Engineer: The target is Csx16, a CRISPR-associated protein from Piscirickettsiaceae, and the binder is a nanobody.
Target sequence: MSTLLVTRHVGTIDWLERQGFRVEKVLQHLDIDSVLTGDKVVGNLPIQLAAEVCEKGGRYFHLEVAVPFEYRGKELSAELLDEFNAQISEFKITRVVDGA
Starting nanobody, the first baseline: EVQLVESGGGLVRAGGSLRLSCAASLRTSNFSNYVMGWFRQDPGKEREFVAAIIMIFGDTSYPDSVKGRFTISKDNARNAVYLQMNNLKPEDTAVYYCAVRKLGTRFTTGAPYWGQGTQVTVSS

Computed backbone of the complex, before any changes:
């Protein structure tokens, strides 16, 4: 099993590694067919893709950060992510396929 | 703000086992974005890292001196971690401290919060 970080931002990689996480793959886009049971997927996936991660037995972790207006679109360093109180939340997402 | 309560220390013969517990007691119950772990200290020496677990991921880390003998585990619902210590040796004798720190860079999270410690004594 692997920890897959889906991001374009080197600051996120650095931030996670400073916490002692071992990030084994960094992807700009997740190849859902490559997700194995027990894989940890960290990022900001569209909800339908996060649901597919969970369906495959993977674990989805959403990166939460409140980016101030003046920093939108800018590269965020690990120091800025920490300053903005970046957090990770695990979600179990299930597509509703039958009538509830 | 965070209070850590260690328990489970004691006196044991070499080759024996002990299980330490550490529970966080605080107003918030969400420790998922924290690293919890154990350090130990002999009198007059610096604290030595023993084990850590990243609460949200469950990933663990150990130094070579305890790898294969000690196992850290977690209970996120209770904000607790446990240290199973097997095949204890006299050199494992120390005060064991529970520690917790926020997920983040060391520069922005400050020093870890420490418990008061629990004595582990391993006799020959």
């Amino acid at each position: 099993m692997s920890t897959l970080l889906v991001t374009r931002h080197v600051g996120t990689i650095d931030w996670l590694e400073r916490q002692g996480f071992r990030v084994e793959k960094v992807l700009q886009h997740l190849d859902i067919d490559s997700v194995l049971t027990g894989d940890k997927v960290v990022g900001n996936l569209p909800i339908q893709l996060a649901a597919e991660v969970c369906e495959k037995g993977g674990r989805y972790f959403h990166l939460e950060v409140a980016v101030p207006f003046e920093y939108r679109g800018k590269e965020l360093s690990a120091e800025l992510l920490d300053e903005f109180n970046a957090q990770i939340s695990e979600f179990k997402i299930t597509r509703v396929v039958d009538g509830a | 703000e965070v209070q850590l309560v260690e328990s489970g220390g004691g006196l044991v013969r070499a080759g024996g086992s002990l299980r330490l517990s550490c529970a966080a007691s605080l107003r918030t119950s969400n420790f998922s974005n924290y690293v919890m772990g154990w350090f130990r200290q002999d009198p007059g020496k610096e604290r030595e890292f023993v084990a850590a677990i990243i609460m949200i991921f469950g990933d663990t880390s150990y130094p070579d001196s305890v790898k294969g003998r000690f196992t850290i585990s977690k209970d996120n619902a209770r904000n607790a971690v446990y240290l199973q210590m097997n095949n204890l040796k006299p050199e494992d004798t120390a005060v064991y401290y529970c520690a917790v720190r926020k997920l983040g860079t060391r520069f922005t999270t400050g020093a870890p919060y420490w418990g008061q410690g629990t004595q582990v004594t391993v006799s020959s």

Analyst: Everything I say about structures and outcomes comes from a structure prediction model, and no experiment has checked any of it.

Engineer: I'm numbering residues sequentially along each chain, not by an antibody scheme. The first mutation is Phe57Tyr, in CDR2. In the baseline, Phe57 packs against the target's Phe21, Lys40, Val42, Phe61 and Ile88. Would ordering Phe57Tyr give me a better binder than I have now?

Analyst: No, a worse binder is predicted, so Phe57 stays. The model can't place Tyr57 with any confidence. Tyrosine keeps the aromatic ring but adds a polar hydroxyl, which probably suits this mostly greasy patch less well.

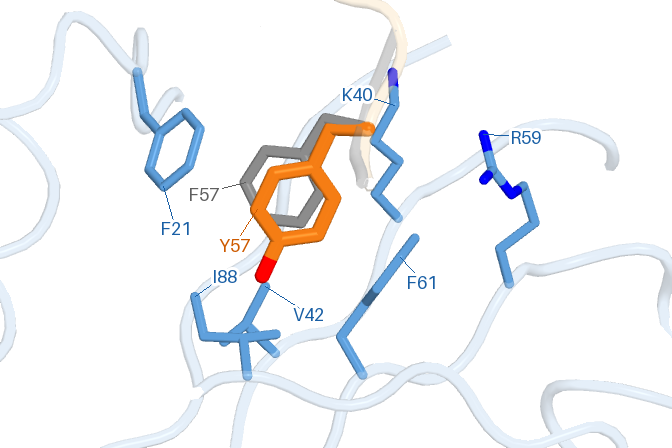
Phe57Tyr laid onto the earlier design's pose, with the old side chain in gray, the new one in orange and the target's Phe21, Lys40, Val42, Arg59, Phe61 and Ile88 in blue. These views use one predicted model apiece and draw its polar contacts as dashes; a bond that most other predictions lack is treated as absent in the text.

Engineer: Next door in CDR2 is Gly58, which has no side chain and makes no steady contact with the target. Would Gly58Asp hurt how this binder sticks to the target?

Analyst: No, it should help, according to the prediction, and Asp58 joins the baseline. The new side chain forms a salt bridge with the target's Arg59, and the backbone of neighboring Phe57 picks up a hydrogen bond to Lys40. An acid facing a basic stretch of the target is a likely reason for the gain.

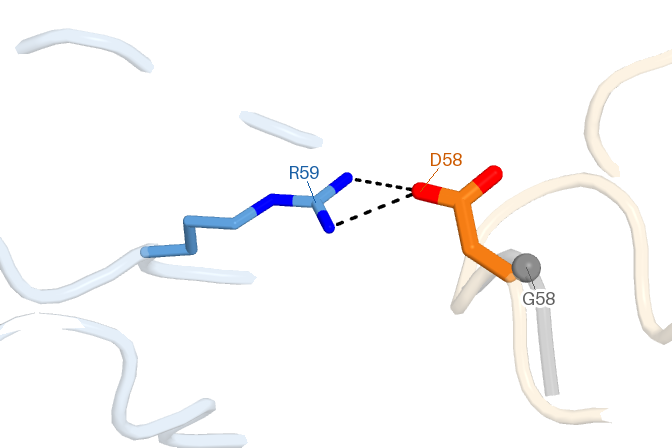
Gly58Asp, with the target's Arg59.

Engineer: Now CDR3. Arg106 makes a salt bridge with the target's Glu79, but it also packs against Arg18, which carries the same charge. Could I trouble you to assess whether Arg106Glu turns this binder into a better or a worse binder?

Analyst: Neither; it's expected to stay comparable, and the baseline keeps Arg106. Glu106 has only slight contact with Arg18, and the bridge to Glu79 is gone. Reversing the charge removes a repulsion and an attraction together, so the two may roughly cancel.

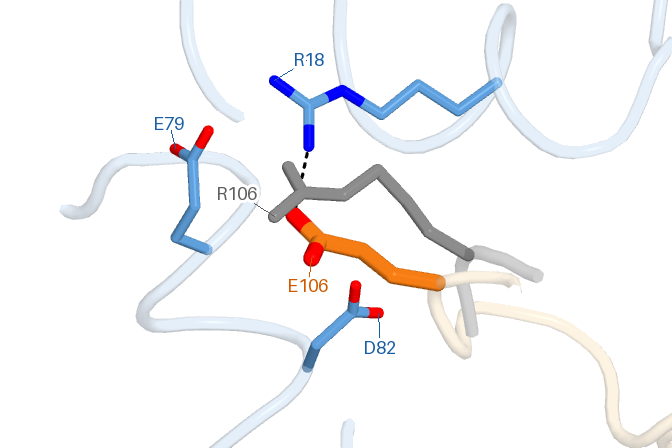
Arg106Glu, with the target's Arg18, Glu79 and Asp82.

Engineer: One position earlier, Thr105 only grazes the target's Gln19 and Asp82. Assess whether Thr105Leu damages binding to the target.

Analyst: It doesn't; predicted binding is stable, and Thr105 stays in the baseline. Leu105 does pack against Asp82, and its backbone hydrogen-bonds to that residue. Meanwhile CDR2 loses some packing: Ile56 on Ile88, Phe57 on Leu16 and Asp59 on Phe21. The gains in one loop may be offset by the losses in the other.

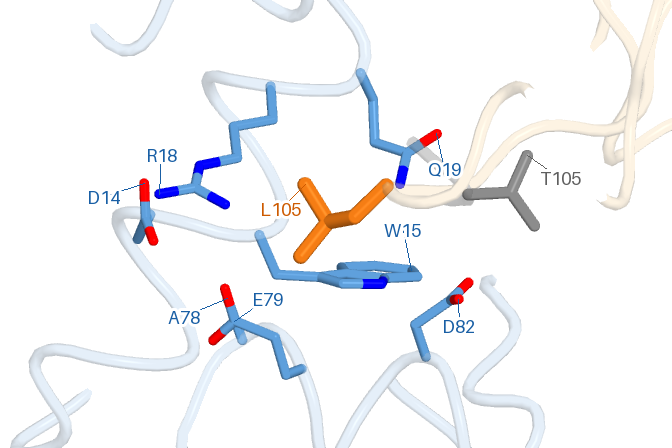
Thr105Leu, with the target's Asp14, Trp15, Arg18, Gln19, Ala78, Glu79 and Asp82.

Engineer: Back to CDR2, where Asp58 now holds its salt bridge with the target's Arg59. Would ordering Asp58Tyr give me a better binder than I have now?

Analyst: No, a much worse binder is predicted, and Asp58 stays. Tyr58 has no reliable position in the model. Tyrosine is uncharged, so it can't replace the salt bridge to Arg59, and that loss probably contributes.

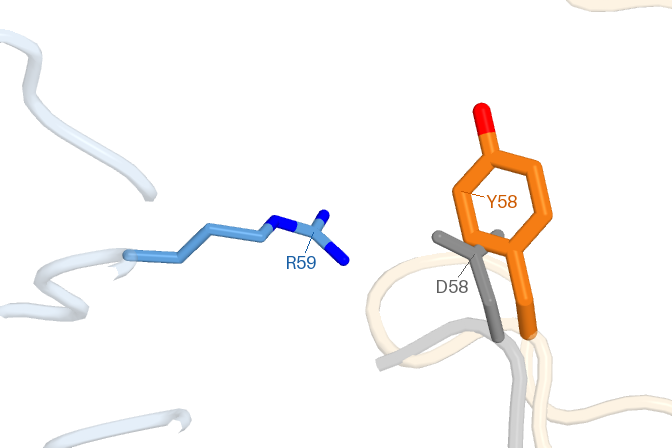
Asp58Tyr, with the target's Arg59.

Engineer: I'd like to return to Arg106, still near Arg18 and bridged to Glu79. Would Arg106Asp hurt how this binder sticks to the target?

Analyst: No, likely no real effect, by the prediction, and the baseline is unchanged. Asp106 makes only marginal contact with Arg18 and, like the glutamate variant, gives up the bridge to Glu79. Two acids of different length give the same result here, which suggests the original arginine contributes little overall.

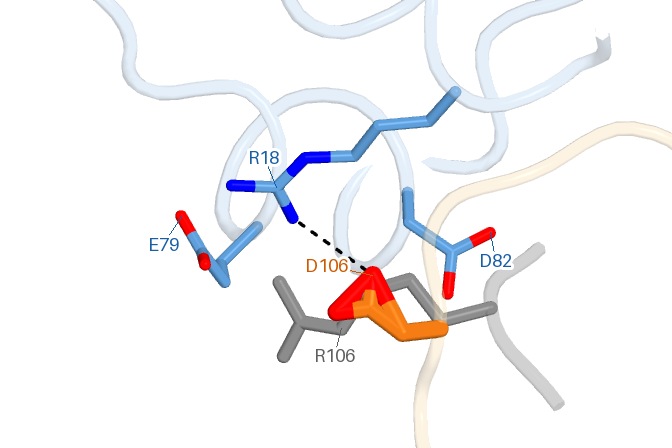
Arg106Asp, with the target's Arg18, Glu79 and Asp82.

Engineer: Asp59, also in CDR2, packs against the target's Phe21 and forms a salt bridge with Lys40. Could I trouble you to assess whether Asp59Lys turns this binder into a better or a worse binder?

Analyst: A much worse binder, on the model's estimate, so Asp59 remains. Lys59 isn't confidently placed. Where an acid was paired with the target's Lys40, there is now a second positive charge, and the two would be expected to repel.

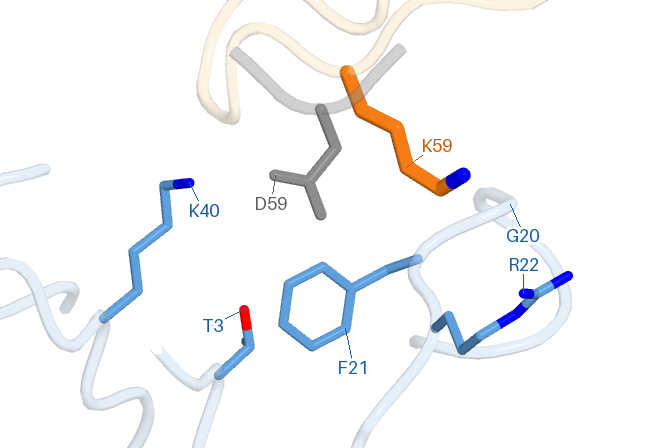
Asp59Lys, with the target's Thr3, Gly20, Phe21, Arg22 and Lys40.

Engineer: This variant carries four mutations: Ile56Val+Asp59Tyr+Arg101His+Gly104Arg. Ile56 packs against the target's Phe61, Ile88 and Ser89, with a backbone hydrogen bond to Arg59. Asp59 has its contacts with Phe21 and Lys40. In CDR3, Arg101 lightly touches Gln19, and the backbone of Gly104 hydrogen-bonds to Gln19. Assess whether the set damages binding to the target.

Analyst: It does; binding is predicted to suffer, and none of the four is carried forward. The model has no dependable placement for any of the new residues. Losing the salt bridge from Asp59 to Lys40 could be part of it, but the four arrive together, so the blame can't be divided.

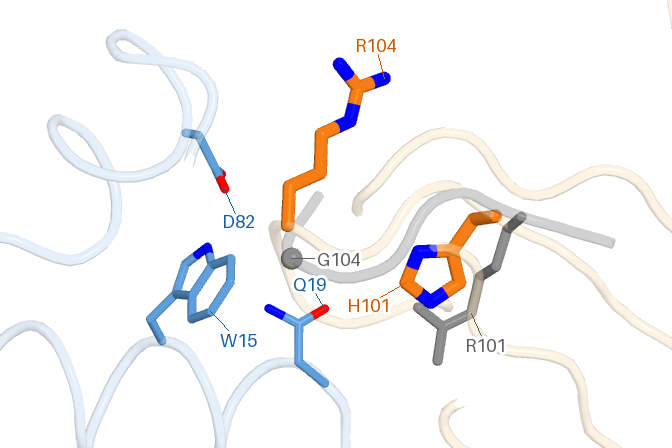
Gly104Arg and Arg101His from the four-mutation variant, with the target's Trp15, Gln19 and Asp82.

Engineer: A single change again, in CDR3: Lys102 has only faint contact with the target's Asn85. Would ordering Lys102Thr give me a better binder than I have now?

Analyst: No, a worse binder is predicted, so Lys102 stays. Thr102 can't be positioned with confidence. The old residue made so little contact that the modelled interface doesn't explain the drop, and I'd leave the cause open.

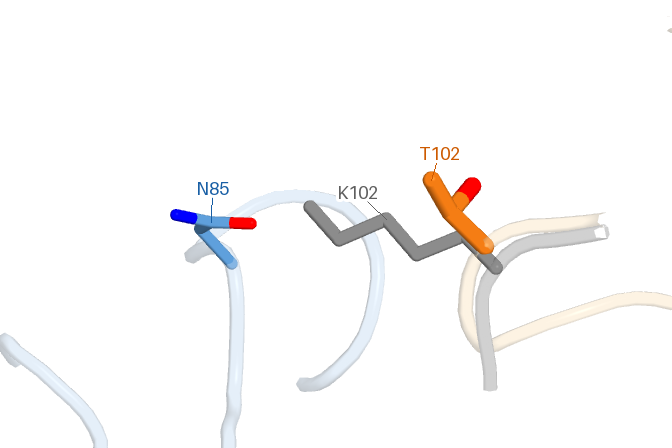
Lys102Thr, with the target's Asn85.

Engineer: Another set of four: Asn33Val+Arg101Pro+Gly104Asn+Arg106Trp. Asn33, in CDR1, packs against the target's Gln87 and Ile88, and its side chain hydrogen-bonds to the backbone of Ile88. Arg101 grazes Gln19, Gly104 has its backbone bond to Gln19, and Arg106 sits by Arg18 and Glu79. Would these hurt how this binder sticks to the target?

Analyst: Yes, it's predicted to hurt badly, and the baseline keeps all four original residues. None of the replacements settles into a trustworthy position. Valine can't make the side-chain hydrogen bond that Asn33 made to Ile88, which may matter, but this variant doesn't separate that from the other three changes.

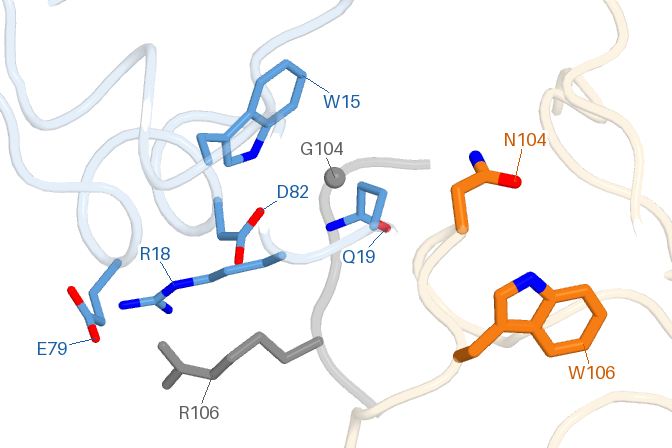
Gly104Asn and Arg106Trp from the four-mutation variant, laid onto the earlier design's pose, with the target's Trp15, Arg18, Gln19, Glu79 and Asp82.

Engineer: One more combination: Asn33His+Ile54Met+Ile56Lys+Gly104Leu. Ile54, in CDR2, packs against the target's Phe21. Ile56 lies against Phe61, Ile88 and Ser89, while Asn33 and Gly104 keep the contacts already described. Could I trouble you to assess whether this turns the binder into a better or a worse binder?

Analyst: A worse binder, as predicted, and nothing from the set is kept. All four new side chains lack a confident position. Ile56Lys puts a charge where a greasy side chain met Phe61 and Ile88, which is a plausible problem, though the set can't show which mutation is responsible.

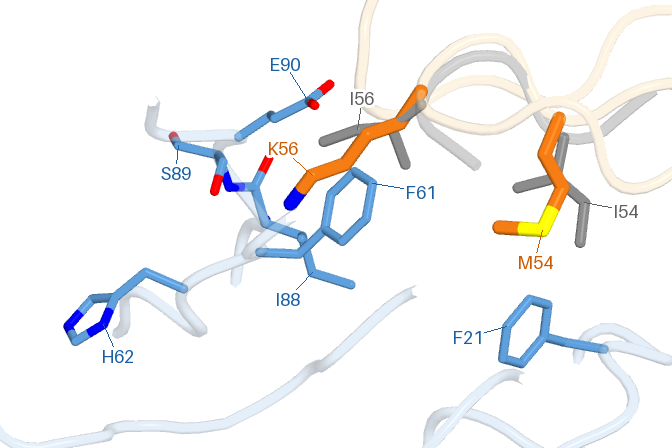
Ile54Met and Ile56Lys from the four-mutation variant, laid onto the earlier design's pose, with the target's Phe21, Phe61, His62, Ile88, Ser89 and Glu90.

Engineer: Back to Asp59, with its packing on the target's Phe21 and its salt bridge to Lys40. Assess whether Asp59Leu damages binding to the target.

Analyst: It doesn't; binding is predicted to improve, and Leu59 enters the baseline. It packs against Phe21 and Val23, while the binder's Val35 and Ala52 now reach Phe21 as well. Phe57 shifts, giving up Leu16 and Phe21 and gaining Thr3. Asp58 lets go of Arg59 and pairs with Lys40 instead. The likely reason is that a greasy side chain suits Phe21 and Val23 better than a charged one.

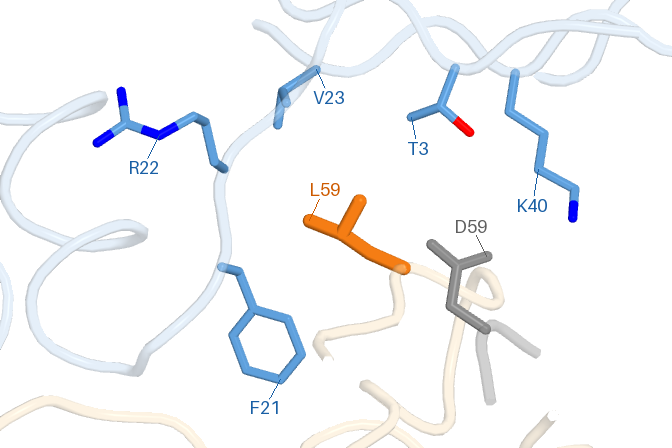
Asp59Leu, with the target's Thr3, Phe21, Arg22, Val23 and Lys40.

Engineer: Then let me test the size of that side chain. Leu59 now packs against the target's Phe21 and Val23. Would ordering Leu59Ala give me a better binder than I have now?

Analyst: No, a far worse binder is predicted, so Leu59 stays. Ala59 makes only token contact with Phe21. Nearby, Asp58 swings from Lys40 back to Arg59, Phe57 comes off Thr3, and the side chain of Ser61 loses its hydrogen bond to the backbone of Gly20. Alanine is greasy too, but probably too small to fill the space leucine occupied.

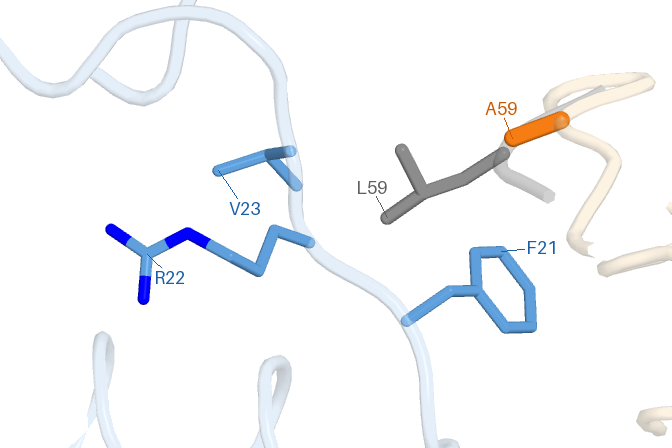
Leu59Ala, with the target's Phe21, Arg22 and Val23.

Engineer: Gly104 has changed only in combinations so far. Its backbone still hydrogen-bonds to the target's Gln19. Would Gly104Tyr, alone, hurt how this binder sticks to the target?

Analyst: Yes, it's predicted to hurt a great deal, and Gly104 is retained. The model offers no firm position for Tyr104. Glycine has no side chain, so the likeliest problem is bulk: a large ring has to go somewhere at a point where the backbone sits close to the target.

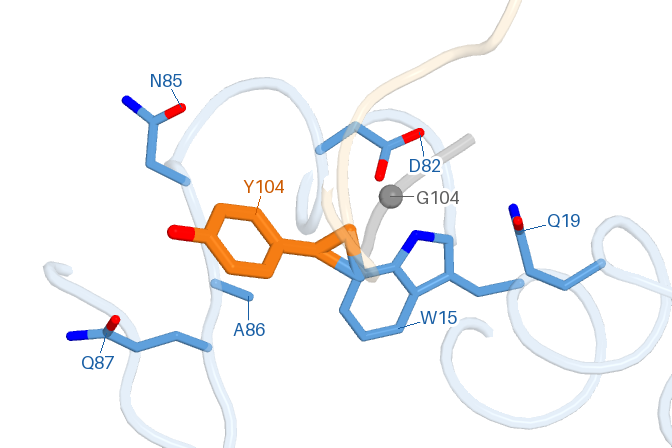
Gly104Tyr, with the target's Trp15, Gln19, Asp82, Asn85, Ala86 and Gln87.

Engineer: Phe57 once more. In the current baseline it packs against the target's Thr3, Val42, Phe61 and Ile88, and its backbone hydrogen-bonds to Lys40. Could I trouble you to assess whether Phe57Leu turns this binder into a better or a worse binder?

Analyst: A better binder, by the prediction, and Leu57 is carried forward. It keeps the backbone bond to Lys40 and the packing on Val42, Phe61 and Ile88, dropping only Thr3. Leucine stays fully greasy, unlike the earlier tyrosine, which fits this patch. The contacts don't show why it should surpass phenylalanine, though.

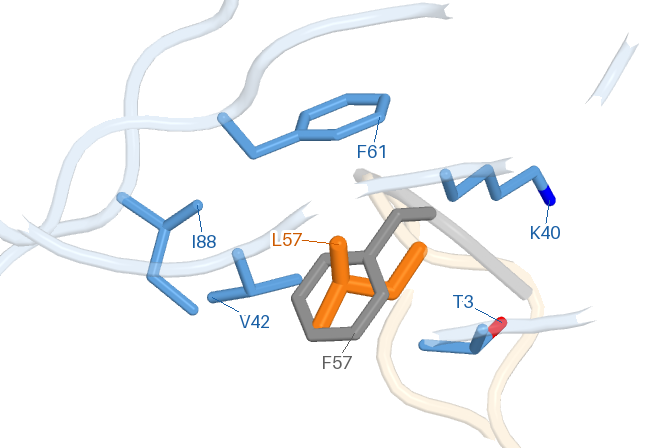
Phe57Leu, with the target's Thr3, Lys40, Val42, Phe61 and Ile88.

Engineer: Leu59 is still packed on the target's Phe21. Assess whether Leu59Arg damages binding to the target.

Analyst: It does; binding is predicted to suffer severely, and Leu59 stays. Yet Arg59 on the binder looks busy: it packs on Phe21, its side chain hydrogen-bonds to the backbone of Arg22, and it forms a salt bridge with Glu24. The cost appears around it, as Val35 and Ala52 come away from Phe21 and Leu57 from Val42. The new polar contacts probably don't repay that lost greasy packing.

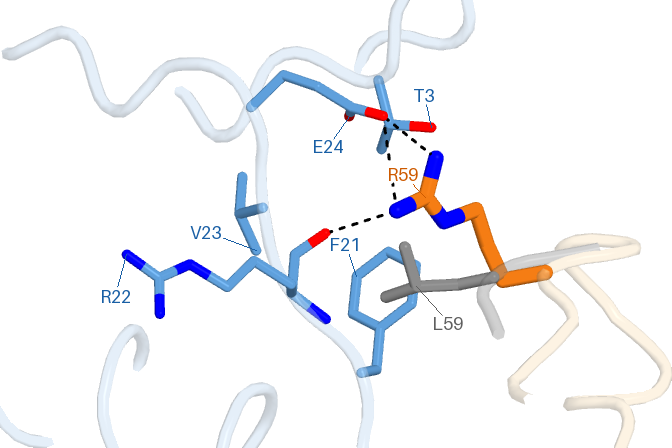
Leu59Arg, with the target's Thr3, Phe21, Arg22, Val23 and Glu24.

Engineer: Now four together: Asn33Gln+Ile54Met+Thr105Gly+Arg106Tyr. Asn33 packs on the target's Gln87 and Ile88 and hydrogen-bonds to the backbone of Ile88. Ile54 packs on Phe21. Thr105 packs on Arg18, Gln19 and Asp82, with both backbone and side-chain hydrogen bonds to Asp82. Arg106 now packs on Asp82 and bonds to it through its backbone. Would ordering this set give me a better binder than I have now?

Analyst: Yes, a better binder is predicted, and all four enter the baseline. Gln33 keeps the bond to the backbone of Ile88 and the packing on Gln87. Met54 reaches Leu16 as well as Phe21. Gly105 keeps only its backbone bond to Asp82, while Tyr106 packs on Arg18 and hydrogen-bonds to it. An uncharged ring beside Arg18 avoids the like charge of the old arginine, which may help, but the gain belongs to the set and can't be assigned to any one member.

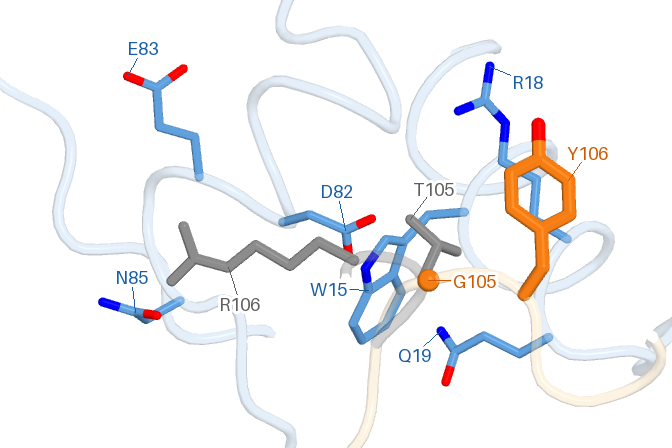
Thr105Gly and Arg106Tyr from the four-mutation variant, with the target's Trp15, Arg18, Gln19, Asp82, Glu83 and Asn85.

Engineer: Which design is best overall, and how does it compare with the start?

Analyst: It's this last one, predicted to be far better than the starting nanobody. It carries Asn33Gln, Ile54Met, Phe57Leu, Gly58Asp, Asp59Leu, Thr105Gly and Arg106Tyr.
Final sequence: EVQLVESGGGLVRAGGSLRLSCAASLRTSNFSQYVMGWFRQDPGKEREFVAAIMMILDLTSYPDSVKGRFTISKDNARNAVYLQMNNLKPEDTAVYYCAVRKLGGYFTTGAPYWGQGTQVTVSS

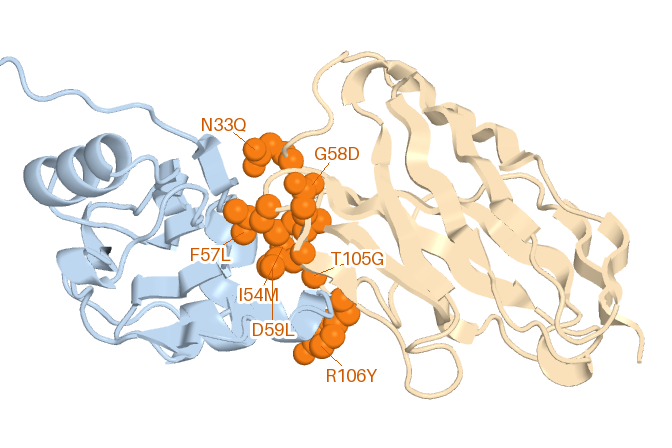
The whole final complex, with the target in pale blue, the binder in pale orange and the side chains that differ from the start as orange spheres.

Engineer: So what does this target want from a binder?

Analyst: Mostly, the predictions favor a greasy CDR2 with one well-placed acid. Position 59 is the clearest case. It wants leucine, packed against the target's Phe21; alanine, lysine and arginine are all predicted to be far worse, and aspartate is workable but inferior. Position 57 also wants a purely greasy side chain against Val42, Phe61 and Ile88, with leucine favored over phenylalanine and tyrosine disfavored. Between them, position 58 wants aspartate, which can pair with either Arg59 or Lys40 of the target; tyrosine there is strongly disfavored.

In CDR3, keep Gly104, whose backbone bonds to Gln19. Tyrosine alone is predicted to be very damaging, and arginine, asparagine and leucine appear only in losing sets. Keep Lys102 too, though the contacts don't say why. Position 106 is more forgiving: either acid matches arginine, and tyrosine belongs to a winning set, tryptophan to a losing one. At 105, leucine changes little, and glycine is known only from the winning set.

The rest is less certain. Position 33 seems to suit an amide side chain that can bond to the backbone of Ile88, since glutamine is in the winning set while valine and histidine are in losing ones. Ile56 is worth keeping against Phe61 and Ile88, but its replacements were never tested alone. Methionine at 54 appears in both a losing and a winning set, so it's compatible with a good design without being proven helpful.

What the predictions say to avoid is positive charge at 59, side chains too small to cover Phe21 there, and bulk at 104.